# Side-chain replacements in an antibody Fv modelled against an aldolase

The target was 2,4-dihydroxyhept-2-ene-1,7-dioic acid aldolase from *Planktotalea frisia*.

Target sequence: MKAIASFPTHSANRYLAQLCDHFGRKIKAEHGDAKGSIEFSFGRCQLTASDSDLEILAQADDQTRLDQVIGILTSHLERFAFRENPFLDWQKIETNQPT

Starting Fv, numbered sequentially along each chain: VH: DVQLQQSGAELVRPGASVKLSCKASGYDFTDFFFHWVKQTPVHGLEWIGAINTLRGTIAYSQKFKGKATKTADKSSSTAYMELRSLTSEDSAVYYCTIEPPGELYLAYWGQGTLVTVSS VL: DIVMTQSPKSMSMSVGERVTLSCKASENIIFMESWYQQKPEQSPKLLIYGDDTRHTGVPDRFTGSGSATDFTLTLSSVQAEDLADYYCGQSLTLPFTFGAGTKLELK

Folding the sequences together gives this model.
């Protein structure tokens, strides 16, 4: 299951690095070339920074775990970007999983 | 050198309201999150909520919605919390505490304000 | 809400002894577990954040360790001034939650 959000900002690569460095103290997290990844035990995310936008793709095996990934990323970005009033409009992406 | 100075102790009657204050000094940030924490012997430390002093964004614990109202005055670096419809269950020490930007923990605590609700 | 469970409820120690306090979280806490010290008649003071990082000015006899759901605070050699209540807490998700505390007393 997947969800995607974007956050308009001119500091996208800084936030991407902050997120990856913060979690990378204890879990697998990498960043470089304006891209990053974080591998939680319950899911993962991929981050892409541009000059004007931070895009985050969250993935997990079920809705409950996806909501955990979304919640953690949202809460941390809001604290890191305290000067910008961040708003992450998460959009669920249809998965290949049959219903 | 961050200092949080809270308002003085309150002795109030049931049904009244009280407004607590927390002033930050020695602090060079343009904004930050003020948090409020209640302490009682029975329930220990309970998080009430937070306010972003720059933007006025507010979060509450579900337990304290309707009980607590938070405001801030960024020009004086002061956060306020009003507790309404007081009962004996509201008797506690109330702390303000600051989450520094980008640090994600409750680093600095005020001295606490004792609120006693008695008839 | 994430429940933080501390043990023991209290302990009595002699100066110089090693002490270990336990904290368990009901869910994974990813780097957002903290320890606080509260001396009598004082406010809480942050000791450890990020599971294992000492806050500025905290003596190196205080060590935070653990991960995920199981966390410990270790005092390598207890001093008289370490008499206090000790709380763990999490700041991963709202509402922030705290353990019930462990009281450290001298024999």
């Amino acid at each position: 299951m997947k969800a995607i959000a974007s956050f308009p900002t001119h500091s996208a690569n800084r936030y991407l690095a902050q997120l990856c460095d913060h979690f990378g103290r204890k879990i697998k997290a990498e960043h470089g070339d304006a891209k990053g990844s974080i591998e939680f035990s319950f899911g993962r995310c991929q981050l892409t920074a541009s000059d004007s936008d931070l895009e985050i793709l969250a993935q997990a095996d079920d809705q409950t775990r996806l909501d955990q990934v979304i919640g953690i990323l949202t809460s941390h970005l809001e604290r890191f970007a305290f000067r910008e009033n961040p708003f992450l409009d998460w959009q669920k992406i249809e998965t290949n999983q049959p219903t | 050198d961050v200092q949080l100075q809270q308002s003085g102790a309150e002795l109030v009657r049931p049904g009244a309201s009280v407004k607590l204050s927390c002033k930050a000094s020695g602090y060079d940030f343009t904004d930050f999150f003020f948090h409020w924490v209640k302490q009682t012997p029975v329930h220990g430390l309970e998080w009430i909520g937070a306010i972003n002093t720059l933007r006025g964004t507010i979060a509450y614990s579900q337990k304290f919605k309707g009980k607590a109202t938070k405001t801030a005055d960024k020009s004086s670096s002061t956060a306020y919390m009003e507790l309404r419809s007081l009962t004996s269950e509201d008797s506690a020490v109330y702390y303000c505490t600051i989450e520094p930007p980008g640090e994600l923990y409750l680093a600095y605590w005020g001295q606490g304000t004792l609120v006693t609700v008695s008839s | 809400d994430i429940v933080m469970t501390q043990s023991p409820k209290s302990m009595s120690m002699s100066v110089g002894e090693r002490v270990t306090l336990s904290c368990k979280a009901s869910e994974n806490i990813i780097f957002m577990e903290s320890w606080y010290q509260q001396k009598p008649e004082q406010s809480p003071k942050l000791l450890i954040y990020g599971d294992d990082t000492r806050h500025t000015g905290v003596p190196d006899r205080f060590t935070g360790s653990g991960s995920a759901t199981d966390f410990t605070l270790t005092l390598s050699s207890v001093q008289a001034e370490d008499l206090a209540d000790y709380y763990c807490g999490q700041s991963l998700t709202l509402p922030f939650t705290f353990g019930a505390g462990t009281k450290l007393e001298l024999k």

All structures and binding outcomes described here were computed rather than measured.

## Step 1: VL L92F and L94I

The interface with the target after VL L92F and L94I was plausibly less stable in the model. These CDR-L3 replacements exchanged one leucine for an aromatic residue and another for its β-branched isomer. Neither the starting Fv nor the variant could be placed reliably on the target, so no contacts explained the decline. The starting Fv remained the parent.

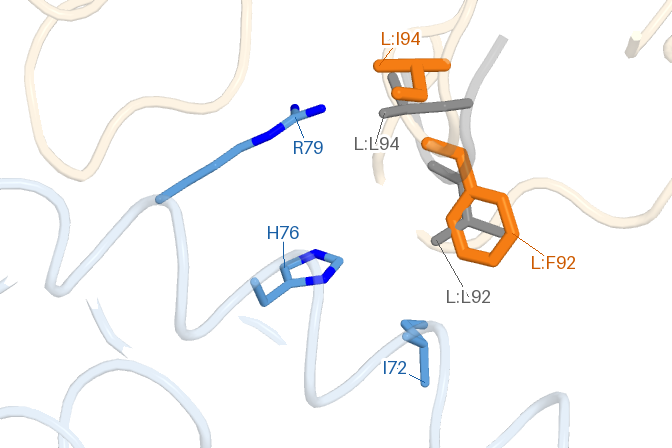
VL L92F and L94I with target I72, H76 and R79, showing old side chains in gray, new ones in orange and target residues in blue. In every panel, a dashed line is a polar contact in that particular model; the discussion ignores those that don't recur across predictions.

## Step 2: VH P101T and VL D52L

Once VH P101T and VL D52L were in the sequence, predicted affinity was lower. CDR-H3 lost a rigid proline and CDR-L2 a negative charge. The binding orientation was still uncertain, leaving the cause open, and both replacements were discarded.

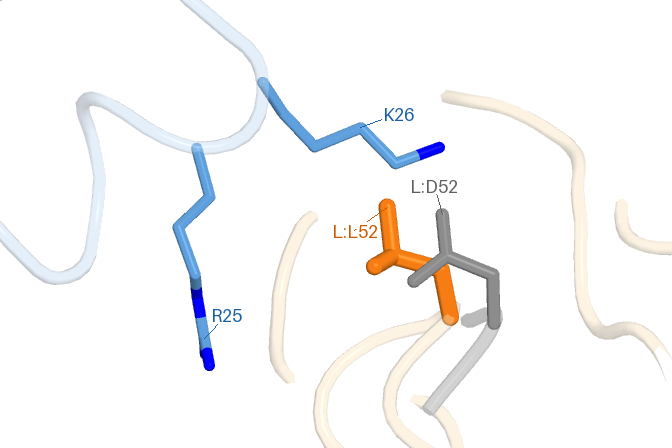
VL D52L with target R25 and K26.

## Step 3: VH F33I with VL D52E and L92F

With VH F33I, VL D52E and VL L92F, modelled engagement with the target likely faded. Together they removed a ring from CDR-H1, lengthened an acidic side chain in CDR-L2 and added a ring to CDR-L3. Again there was no dependable structure to interpret, and the parent was kept.

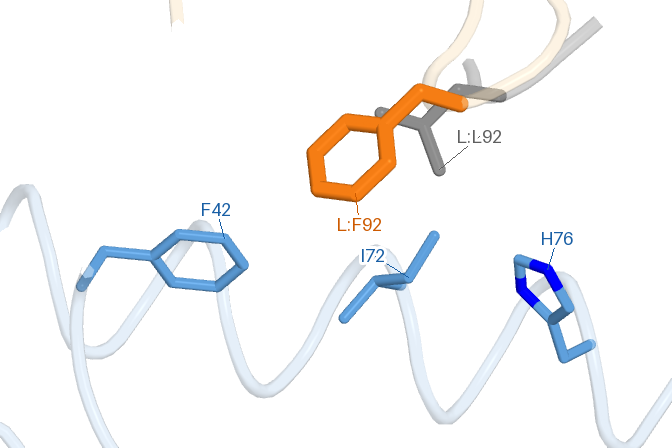
VL L92F with target F42, I72 and H76.

## Step 4: VL L94K

VL L94K was predicted to improve binding. The Fv now took up a well-defined position, with the new CDR-L3 lysine forming a salt bridge to target E78. Leucine could offer nothing to that carboxylate, so charge pairing probably helped to settle the orientation. This variant became the parent.

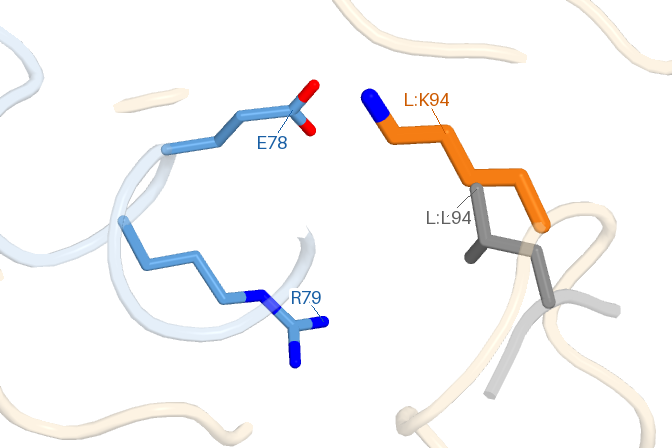
VL L94K with target E78 and R79.

## Step 5: VH F33L

After VH F33L, the computed interface was plausibly as stable as before. The CDR-H1 phenylalanine had rested against target R79 and F82, whereas leucine only grazed R79. Elsewhere, VL F96 lost its contact with that arginine and the backbone of VH L104 gained a hydrogen bond to it. The gain may have offset the losses, but the replacement was not retained.

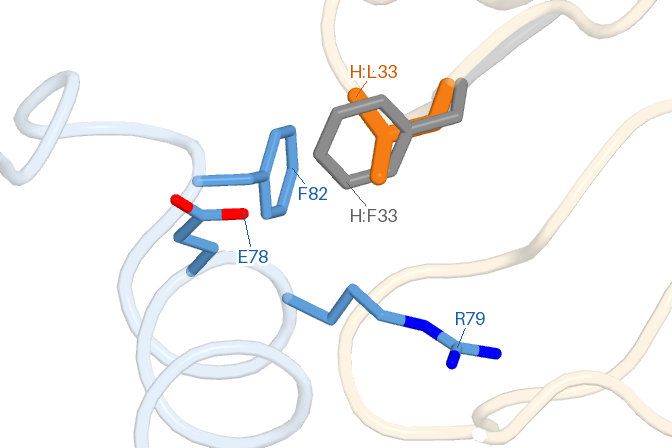
VH F33L with target E78, R79 and F82.

## Step 6: VL T53V

With VL T53V in the sequence, expected affinity was essentially unchanged. The CDR-L2 threonine had made no lasting contact, and valine just brushed target R25. VL D52 gained a salt bridge to the same arginine, and the VL G66 backbone a hydrogen bond to target K26. These additions brought no evident benefit, and the parent stood.

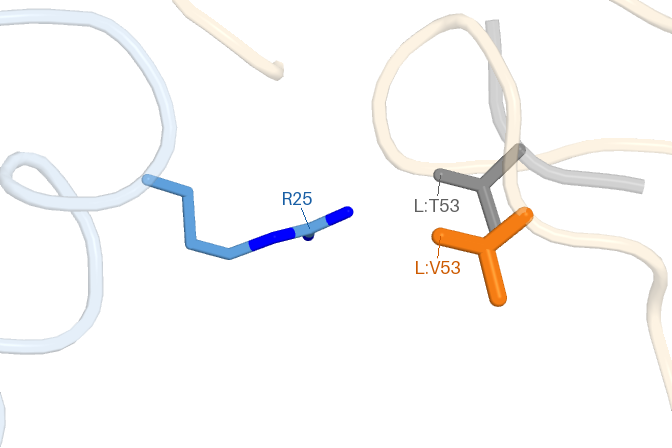
VL T53V with target R25.

## Step 7: VL L92I

The VL L92I variant's predicted engagement with the target likely intensified. Like leucine, the CDR-L3 isoleucine lay against target I72 and hydrogen-bonded through its backbone to target S75.

The differences arose elsewhere. VL I30 met target F40, the VH L104 backbone bonded to target R79, and VL M32 shifted from target H76 to H22. Branching nearer the backbone may have adjusted how the surrounding loops sat. The replacement was carried forward.

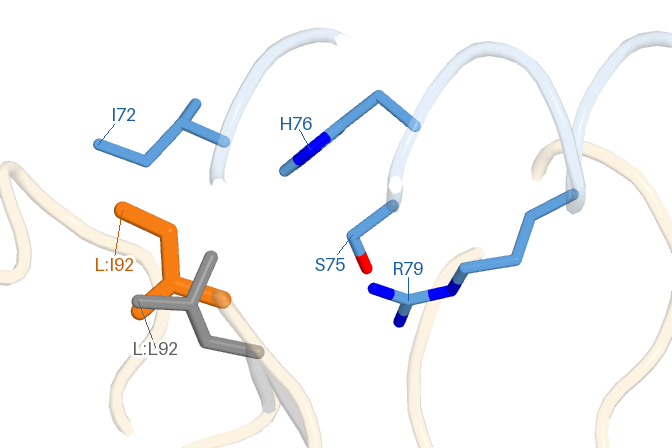
VL L92I with target I72, S75, H76 and R79.

## Step 8: VH F33Q, L54Y and P101M

Making VH F33Q, L54Y and P101M together was predicted to compromise binding. Glutamine kept the contact with target F82 but gave up R79. The CDR-H2 tyrosine covered target F82 and R83 as leucine had, while the CDR-H3 methionine extended proline's reach from F82 to R83.

Hydrogen bonds from VH T57 to target N85 and from VL N28 to target S41 disappeared, as did packing between VH L104 and target H22. New contacts from VH R55 to the target E84 backbone and from VL M32 to target H76 apparently did not compensate. No single replacement could be blamed, and the set was dropped.

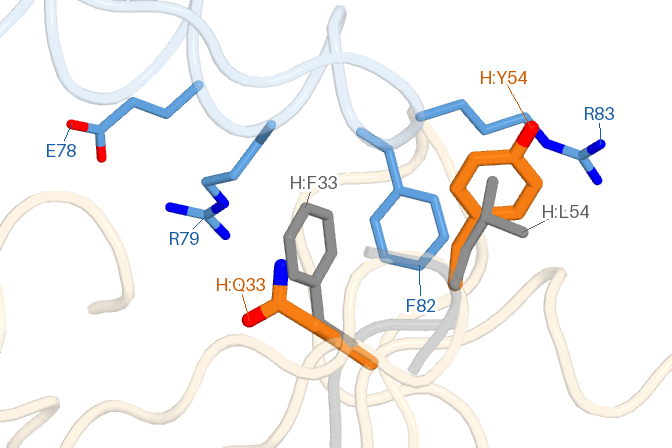
VH L54Y and F33Q with target E78, R79, F82 and R83.

## Step 9: VL T93V

The modelled interface after VL T93V was plausibly more stable. Valine resembles threonine in shape but has a methyl in place of the hydroxyl. At this CDR-L3 position it kept the contact with target I72 and added G71, suggesting that a nonpolar group better suited this stretch of helix. VL M32 regained target H76, while VH T57 lost its hydrogen bond to target N85. The variant became the parent.

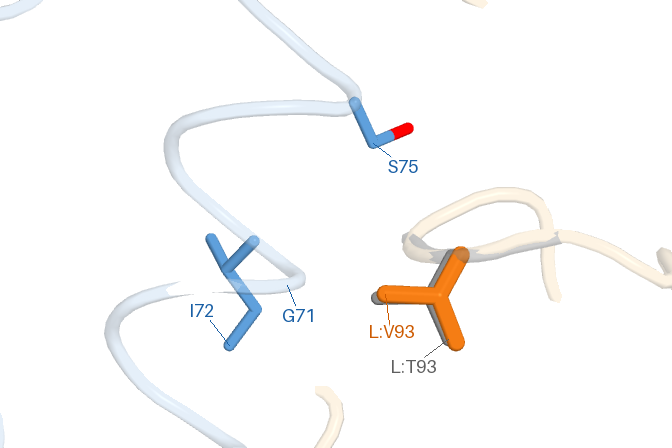
VL T93V with target G71, I72 and S75.

## Step 10: VH L54Y and VL T53V

Once VH L54Y and VL T53V were both present, predicted affinity was higher. Tyrosine kept leucine's partners, target F82 and R83, and valine again made glancing contact with target R25. An aromatic ring can pair well with both phenyl and guanidinium groups, which may explain the gain. However, valine's neutral showing in step 6 came from an earlier parent, so tyrosine's share was not isolated. Both were retained.

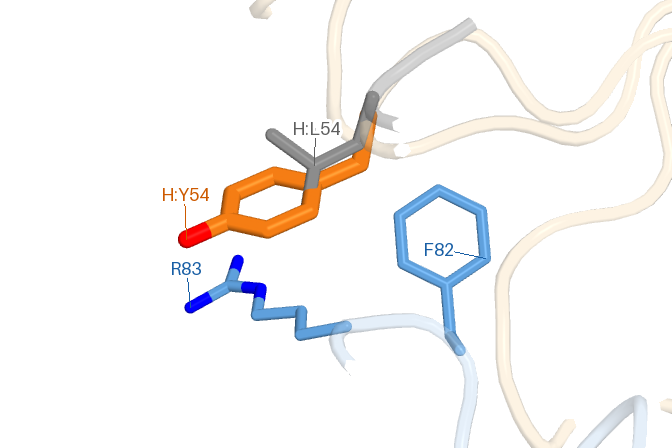
VH L54Y with target F82 and R83.

## Step 11: VH F33W and G102I

With VH F33W and G102I, computed engagement likely remained steady. Tryptophan held target F82 but lost R79. In CDR-H3, glycine's faint contacts with target R79 and F80 gave way to similarly faint ones between isoleucine and target H22 and F80, while VH L104 gained target H76. The added bulk seemed merely to redistribute the packing, and neither replacement was kept.

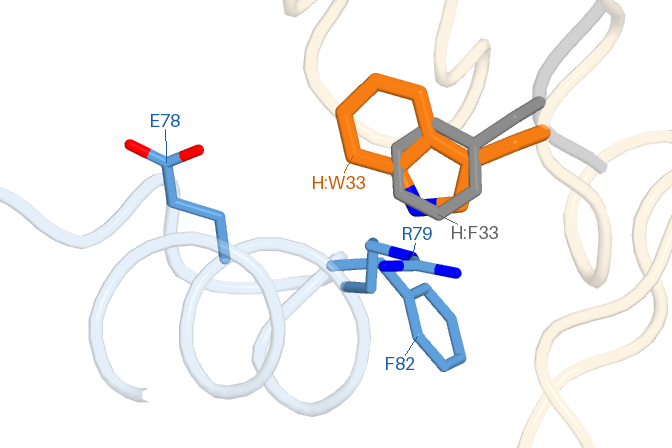
VH F33W with target E78, R79 and F82.

## Step 12: VH D31G

VH D31G was expected to leave binding largely untouched. It removed a salt bridge between CDR-H1 and target R83, leaving a glycine that only skimmed target F82. The ion pair may have been worth little, as often happens when pairing scarcely repays the cost of shedding water. The parent kept its aspartate.

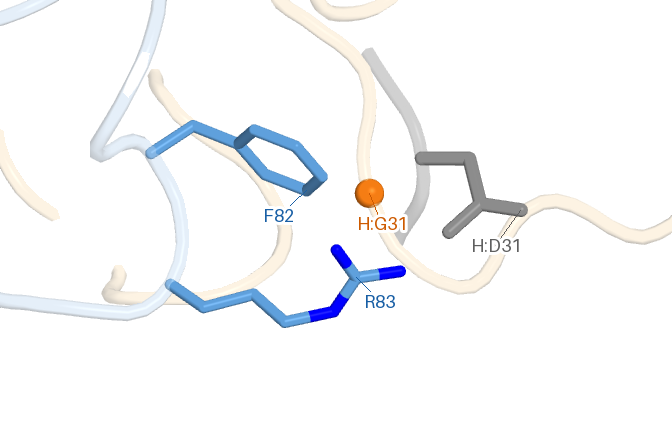
VH D31G with target F82 and R83.

## Step 13: VH R55T and L104F with VL M32E

After VH R55T, VH L104F and VL M32E, the predicted interface was plausibly more stable. In CDR-H2, threonine preserved arginine's packing against target R83 and E84 without placing a positive charge beside R83. In CDR-H3, phenylalanine kept leucine's contacts with target H22, R79 and F80 and also reached H76. This position lost its backbone hydrogen bond to target R79, but VH G102 formed a backbone-to-backbone bond with that residue.

In CDR-L1, methionine had leaned on target H22, whereas glutamate hydrogen-bonded to both H22 and H76 and packed against the latter. These histidines thus appeared to suit an aromatic neighbour together with a hydrogen-bond acceptor. The replacements were carried forward as a group, their separate contributions unknown.

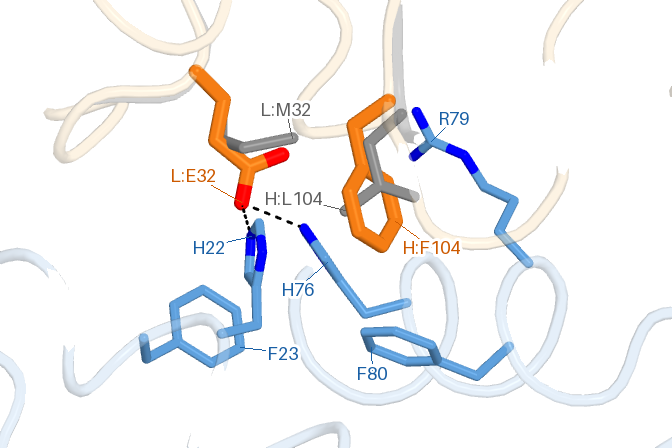
VH L104F and VL M32E with target H22, F23, H76, R79 and F80.

## Step 14: VL N28W

Once VL N28W was introduced, computed affinity was lower. The CDR-L1 asparagine had touched target F42 and hydrogen-bonded to S41 and, through its backbone, to Q68. Tryptophan kept only the F42 contact. VL I30 also parted from target F23, and target R25 lost its hydrogen bond to the VL G50 backbone and its salt bridge to VL D52. The bulky indole probably disturbed the neighbouring loops, and the parent was retained.

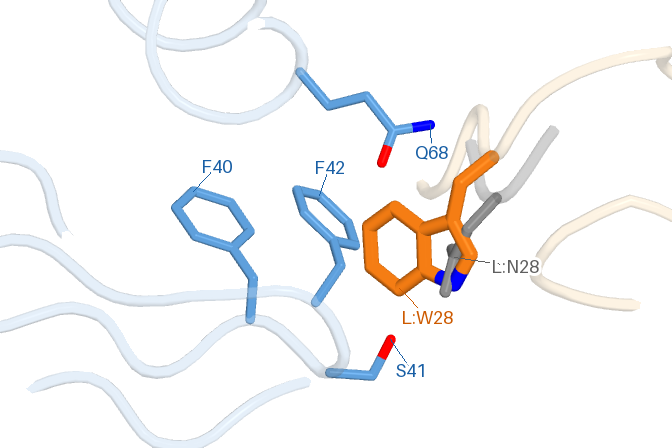
VL N28W with target F40, S41, F42 and Q68.

## Step 15: VH F33K

The VH F33K variant's predicted engagement faded sharply. Lysine still lay against target F82, but it brought a positive charge close to target R79, where phenylalanine had packed. The links from VL G50 and D52 to target R25 were lost as well. Since leucine had been tolerated here in an earlier parent, repulsion seemed a likelier cause than loss of the ring alone. The replacement was discarded.

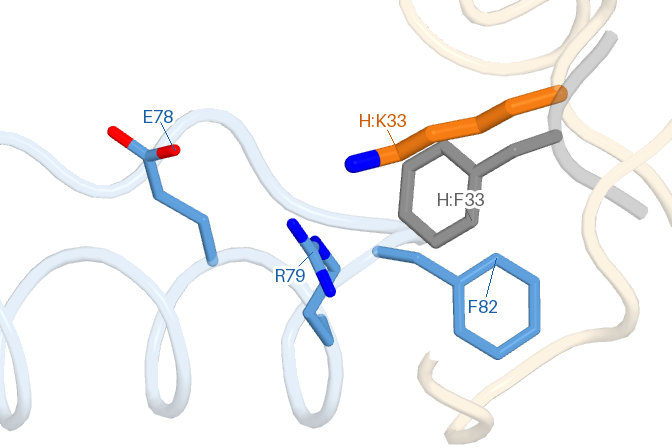
VH F33K with target E78, R79 and F82.

## Step 16: VH Y54D and T57K with VL D51Y

VH Y54D, VH T57K and VL D51Y were predicted to leave binding about the same. In CDR-H2, aspartate stayed against target F82 and R83 and formed a salt bridge to R83. Lysine kept the hydrogen bond to target N85 that threonine made in this parent and added a salt bridge to target E78. The VH T30 backbone also bonded to target R83.

In CDR-L2, tyrosine reduced a salt bridge with target K26 to a hydrogen bond. That loss, or the cost of desolvating the new charges, may have cancelled the gains. The parent was unchanged.

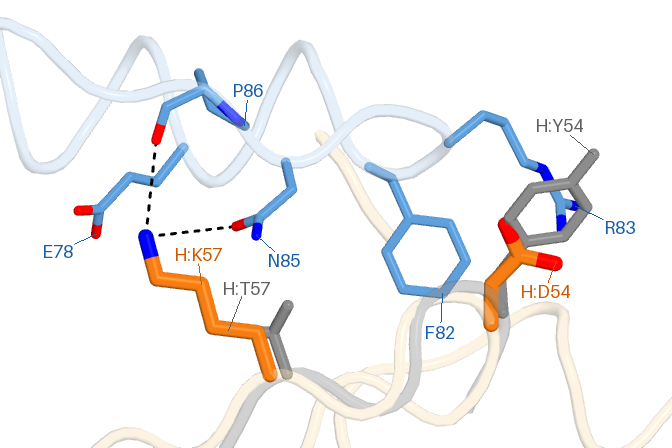
VH Y54D and T57K with target E78, F82, R83, N85 and P86.

## The resulting Fv

The best design was the one formed in step 13, predicted to bind far better than the starting Fv and with a confidently modelled interface. It carried VH L54Y, R55T and L104F, and VL M32E, T53V, L92I, T93V and L94K.

Final sequence: VH: DVQLQQSGAELVRPGASVKLSCKASGYDFTDFFFHWVKQTPVHGLEWIGAINTYTGTIAYSQKFKGKATKTADKSSSTAYMELRSLTSEDSAVYYCTIEPPGEFYLAYWGQGTLVTVSS VL: DIVMTQSPKSMSMSVGERVTLSCKASENIIFEESWYQQKPEQSPKLLIYGDDVRHTGVPDRFTGSGSATDFTLTLSSVQAEDLADYYCGQSIVKPFTFGAGTKLELK

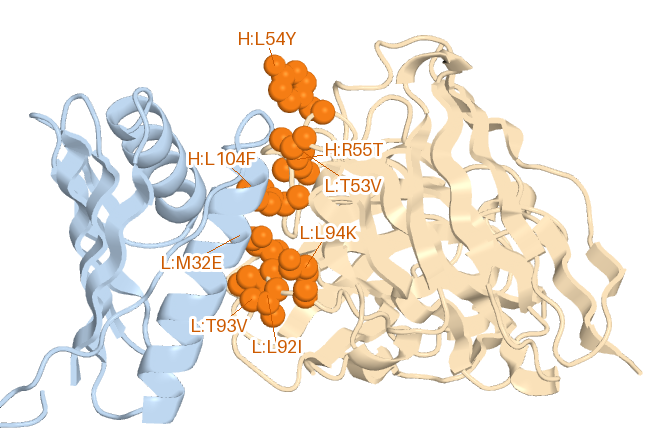
The whole final complex, with the target in pale blue, the Fv in pale orange and side chains that differ from the start as orange spheres.

## What the predictions favored

Along the target helix bearing I72 and E78, the predictions favored β-branched nonpolar residues at VL 92 and 93 and a lysine at VL 94 to pair with E78. Each was supported by a single replacement, making these the clearest preferences.

Target R79 lay among VH F33, VH F104 and VL F96, with a salt bridge from VH E99 and backbone hydrogen bonds from VH G102 and VL S91. An uncharged, hydrophobic side chain suited VH 33. Aromatic residues at VH 54, against target F82 and R83, and at VH 104 were favored within combinations, as was glutamate at VL 32 facing target H22 and H76.

In the remaining interface, VL I30 and F31 covered the hydrophobic surface around target F23, acidic VL D51 and D52 met the basic patch of target R25 and K26, and the small, polar VL N28 bonded to target S41.

The predictions argued most strongly against a positive charge at VH 33, and also against a bulky ring at VL 28. They gave little reason to pursue salt bridges to target R83 or to add bulk for its own sake.